The target is an archaeal peptidase A2 domain-containing protein, with the sequence: MTIKIPIEITEEKRCVVNTLIASPFIPKGLPIQFTIDTGSPTTMISEYEAKNTLSIDISKLKRNPKSIGGFGEGTTGAYTLPNICLCLVKEDGGLFQQTFDQILIIEKSKRLDKKKGGKIRKYMIPNVIGVDFFLLSGLKMFIDFKNKIAYFEK

The starting nanobody, numbered sequentially rather than by an antibody scheme, is: QVQLQESGGGLVQAGGSLRVSCAASGRISDNIYFAWFRQAPGKEREFLAAMFWTGVTFYGDSVRGRFTISRDYAKNSVDLQLDGLRPEDTAVYYCAAREIEISRPGDRTFDYWGQGTQVTVSS

All structures and outcomes here come from computation, not from experiment.

The first design makes G106->D/D107->Y in the binder's CDR3, and the predicted effect is negative. G106 shares a backbone hydrogen bond with target Q97, while D107 rests against target I3 and forms a salt bridge with target K90. The replacements keep none of these contacts, so either could be responsible. The starting nanobody remains the current lead.

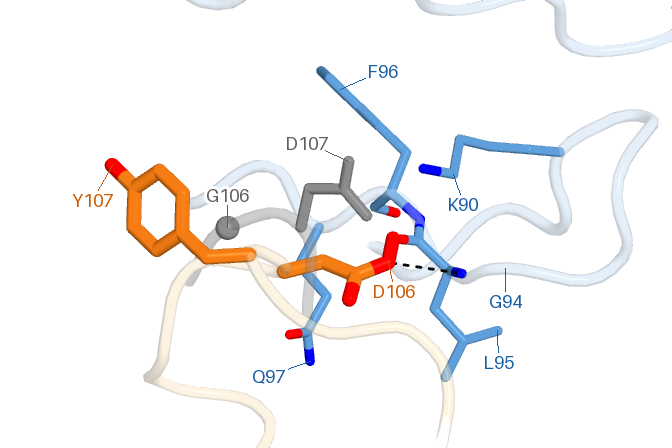
G106->D/D107->Y near target K90 and Q97, with the old binder laid onto the new pose; old side chains are gray, new ones orange and target residues blue. These views use one predicted model apiece and draw its polar contacts as dashes; only those that persist from model to model count as bonds in the text.

Y33->A/G106->D is far inferior by the score. In the current lead, Y33 of CDR1 hydrogen-bonds to the backbone of target G93 and lies against target L95, and alanine has neither the hydroxyl nor the ring for this. The variant cannot be placed reliably on the target, however, so its contacts are unknown.

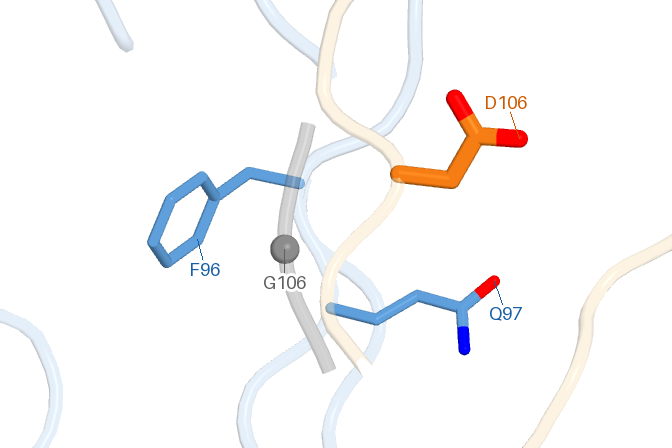
G106->D beside target F96 and Q97, with the variant laid onto the earlier design's pose.

F110->Y, in CDR3, has a strongly negative predicted effect. The phenylalanine lies over target G93 and G94. Tyrosine gains a hydrogen bond to the G93 backbone but leaves G94, and binder R98 loses its bond to the backbone of target L95. There may be little room here for anything larger than phenylalanine.

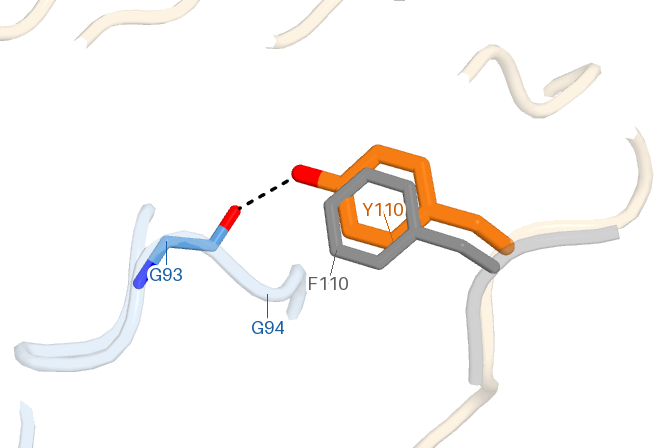
F110->Y at target G93 and G94.

With S103->N, the score is essentially unchanged. Both small polar side chains only graze target T99, so this CDR3 position seems to contribute little.

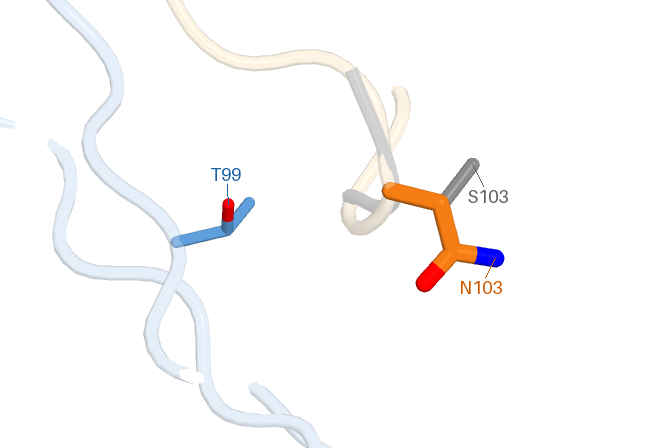
S103->N next to target T99.

F58->Y/P105->E is superior by the score and becomes the current lead. In CDR2, either ring at position 58 rests on target V89. The contacts change more in CDR3: proline merely sits against target T99, whereas glutamate touches and hydrogen-bonds to both Q98 and T99. Binder R108 also gains a backbone bond with target L95, as binder R98 loses its own. A carboxylate suits these polar strand residues, making E105 the likelier contributor, though the pair does not isolate it.

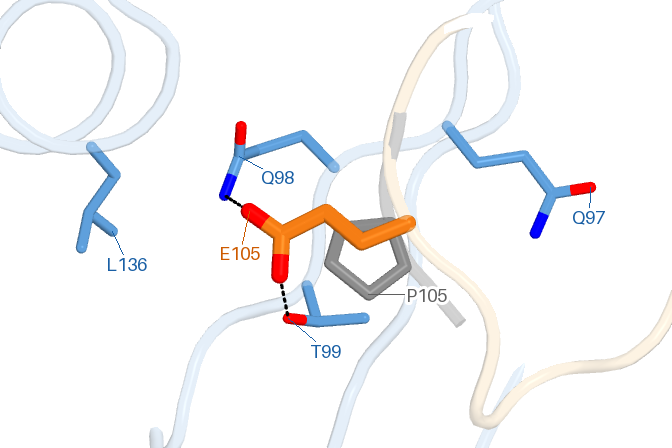
P105->E alongside target Q97, Q98 and T99.

For Y33->F, the predicted effect is negative. The ring still meets target L95 and now touches target V89, but the hydrogen bond to the target's G93 backbone is gone. Since only a hydroxyl is removed, that bond probably matters.

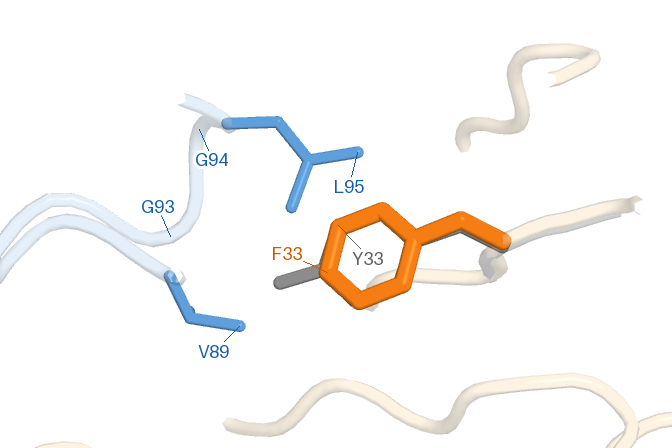
Y33->F among target V89, G93 and L95.

E105->D scores about level with the current lead. The shorter acid still hydrogen-bonds to target Q98 and T99 and adds a bond to the T99 backbone, although binder R108 loses its backbone link to target L95. Either acid appears to serve, and E105 stays.

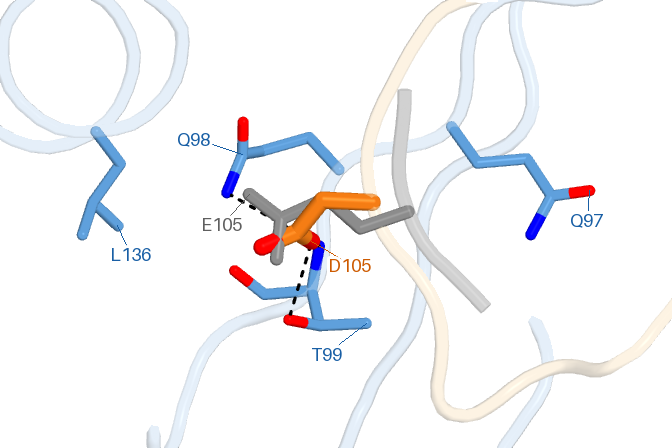
E105->D facing target Q98 and T99.

The predicted effect of D107->N is neutral. The salt bridge to target K90 becomes a hydrogen bond and contact with target I3 lapses, while binder R108 settles against target L95. A polar partner for the lysine may be enough, even without a charge. D107 is retained.

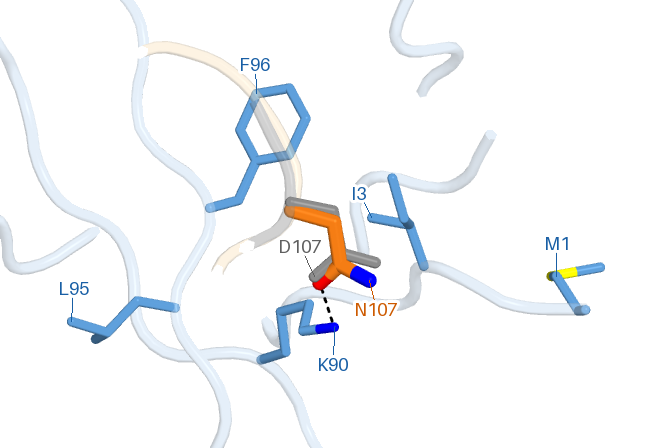
D107->N near target I3 and K90.

Y58->F/E105->R proves inferior by the score. F58 touches target N18 and V89. R105 bonds to target Q98 and reaches the backbone of target L136, but gives up target T99. The long, positive side chain plausibly fits the Q98 and T99 pair less well than an acid, although the change at 58 cannot be separated from it.

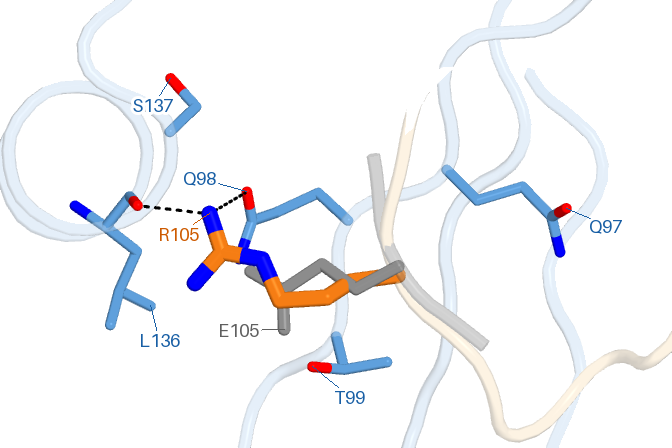
E105->R with target Q98, T99 and L136.

N31->Q/R104->Y makes no real difference to the score. In CDR1, N31 only brushes target K28, whereas Q31 bonds to the backbone of target P27. Y104 keeps the arginine's backbone bond to target Q97 and also leans against that residue. Binder R108 loses its backbone bond with target L95, perhaps offsetting these gains. Neither mutation is kept.

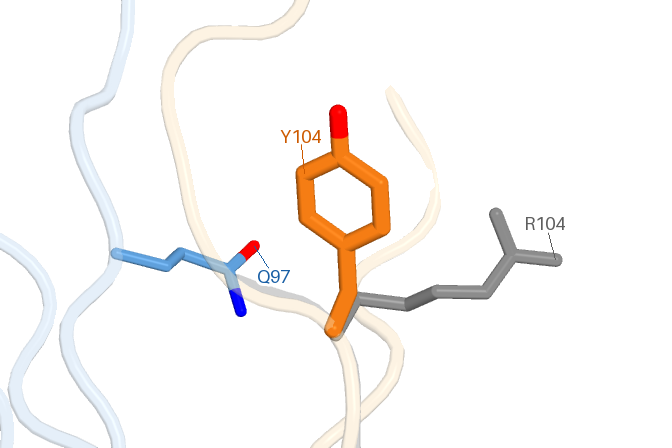
R104->Y beside target Q97.

For R98->L/F110->I, both in CDR3, the predicted effect is neutral. Leucine preserves the arginine's contact with target L95 but not its hydrogen bond to target Q97. Binder R108 now engages both, which may compensate. I110 makes no lasting contact with the target, suggesting that the ring's contact with target G93 and G94 can be spared in this setting. The current lead stands.

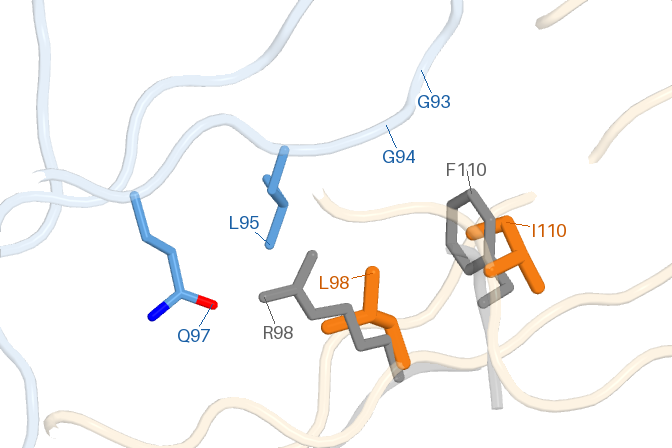
R98->L/F110->I around target G93, G94, L95 and Q97.

Y33->N/I102->F has a large negative predicted effect. Asparagine loses the bond to target G93 and scarcely reaches target L95. In CDR3, I102 contacts target A22, S23 and C85, and phenylalanine exchanges S23 for C87. Losing the tyrosine is a likely cause, given Y33->F, but the bulk at 102 may add to the cost.

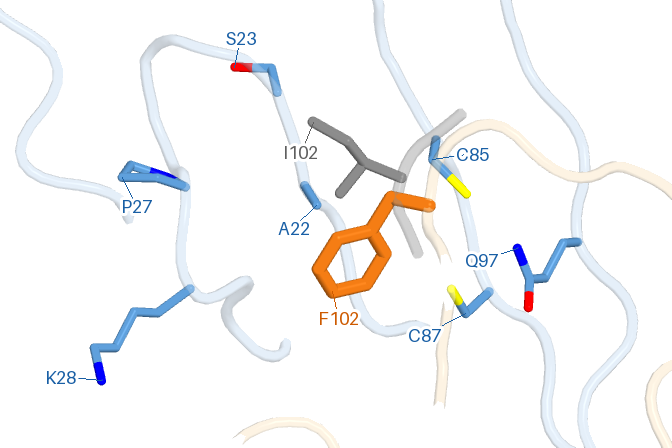
I102->F near target A22, S23, C85 and C87.

I100->L leaves the score about where it was and is not adopted. Both isomers touch target C87 from CDR3, with leucine trading target L95 for Q97. The position seems to tolerate a modest change in aliphatic shape.

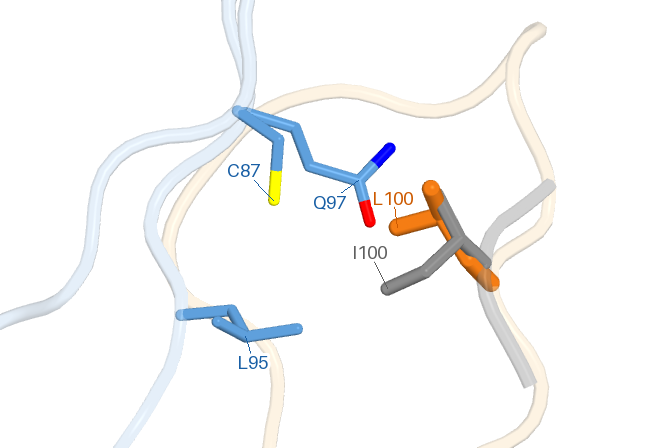
I100->L among target C87, L95 and Q97.

The predicted effect of R108->Y is positive, and this design becomes the current lead. Tyrosine keeps the backbone hydrogen bond with target L95 and adds contact with target Q97, while binder D107 loses its close packing with target K90. An aromatic ring offers a broad surface to a glutamine side chain, which probably explains the gain from this single mutation.

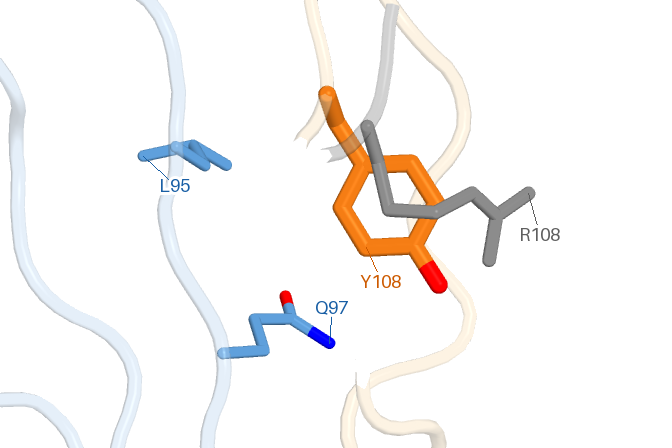
R108->Y by target L95 and Q97.

By the score, I100->Y/F110->W is far inferior. Position 100 moves from target L95 to C87 and Q97, and tryptophan covers target G94 as well as the G93 that phenylalanine touches. Binder F52 loses contact with target C87. The contacts alone do not explain so large a drop, though two enlarged side chains may crowd the interface.

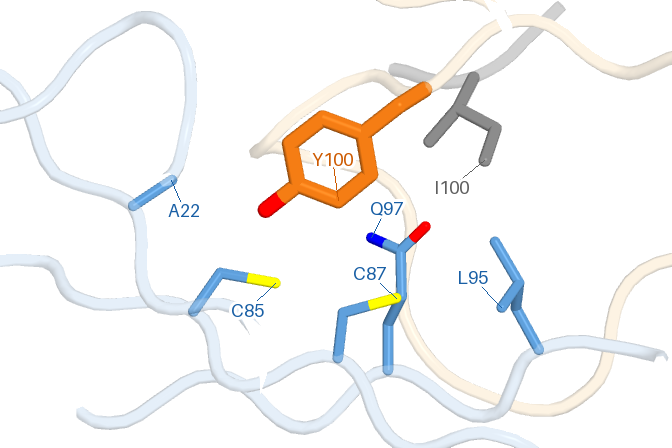
I100->Y amid target C87, L95 and Q97.

G106->A/Y108->R gives a negative predicted effect. Alanine keeps the backbone bond with target Q97 and touches target F96, but R108 only skims target L95, losing both of the tyrosine's interactions. Hydrogen bonds from binder R104 to target Q97 and from binder E105 to target Q98 also disappear. Undoing R108->Y could account for the result, so the alanine's share is uncertain.

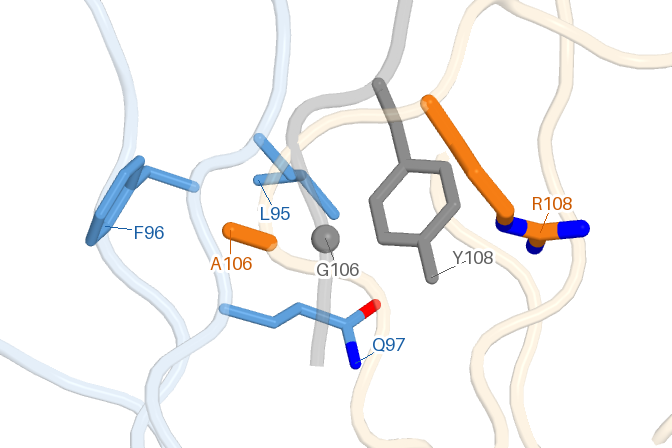
G106->A/Y108->R along target L95, F96 and Q97.

I100->V/I102->L is superior by the score and takes over as the current lead. The smaller valine maintains contact with target L95, while leucine keeps target A22 and adds target C87. Together they may fit this hydrophobic patch more comfortably, but neither can be credited alone.

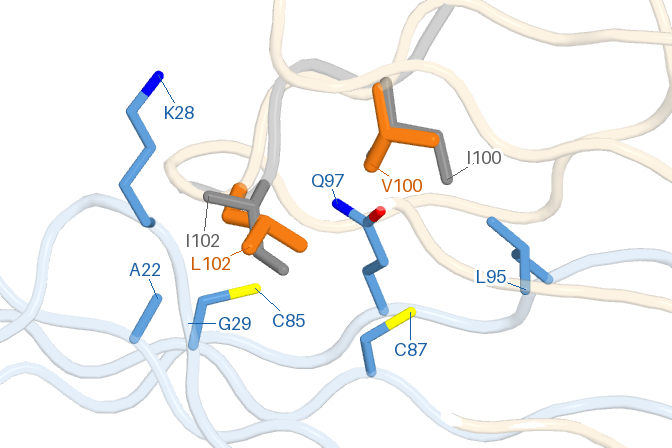
I100->V/I102->L near target A22, C87 and L95.

Y58->S has a neutral predicted effect, and Y58 stays. In the current lead, the tyrosine touches target V89 and hydrogen-bonds to the backbone of target N18. Serine keeps only the V89 contact, so neither the ring nor that bond appears essential.

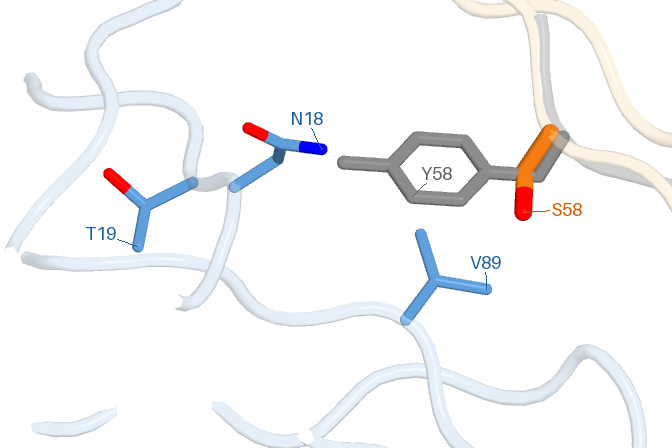
Y58->S beside target N18, T19 and V89.

The best design overall carries F58->Y/I100->V/I102->L/P105->E/R108->Y. It is far superior to the starting nanobody by the score, and its interface is predicted with confidence.

Its sequence is: QVQLQESGGGLVQAGGSLRVSCAASGRISDNIYFAWFRQAPGKEREFLAAMFWTGVTYYGDSVRGRFTISRDYAKNSVDLQLDGLRPEDTAVYYCAAREVELSREGDYTFDYWGQGTQVTVSS

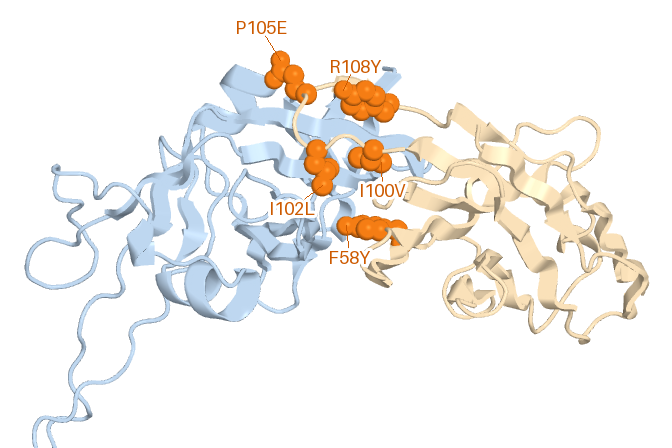
The whole final complex, with the target pale blue, the binder pale orange and the side chains that differ from the start as orange spheres.

Against this target, the predictions favor a CDR3 that runs along the target strand from L95 to T99. Backbone hydrogen bonds join binder positions 101, 104 and 106 to target Q97, and binder 108 to target L95. On that scaffold, they favor tyrosine at 108 against target Q97, an acid at 105 for target Q98 and T99, and aspartate or asparagine at 107 for target K90.

Beside the strand, the models prefer moderately sized aliphatic residues at binder 100 and 102, with valine and leucine the best pair tried, over target L95, C87 and A22. They also favor tyrosine at binder 33, whose ring meets target L95 and whose hydroxyl reaches the target's G93 backbone. Binder F47, F52, W53 and V56 supply further modelled contacts, and binder D30 pairs with target K28, but none of these is varied. Binder 58 and 103 appear more tolerant.

The predictions argue against removing the hydroxyl at binder 33 or going larger than phenylalanine at 110. Less certainly, because the evidence comes from paired mutations, they disfavor aromatic rings at 100 or 102, arginine at 105 and replacing the glycine at 106.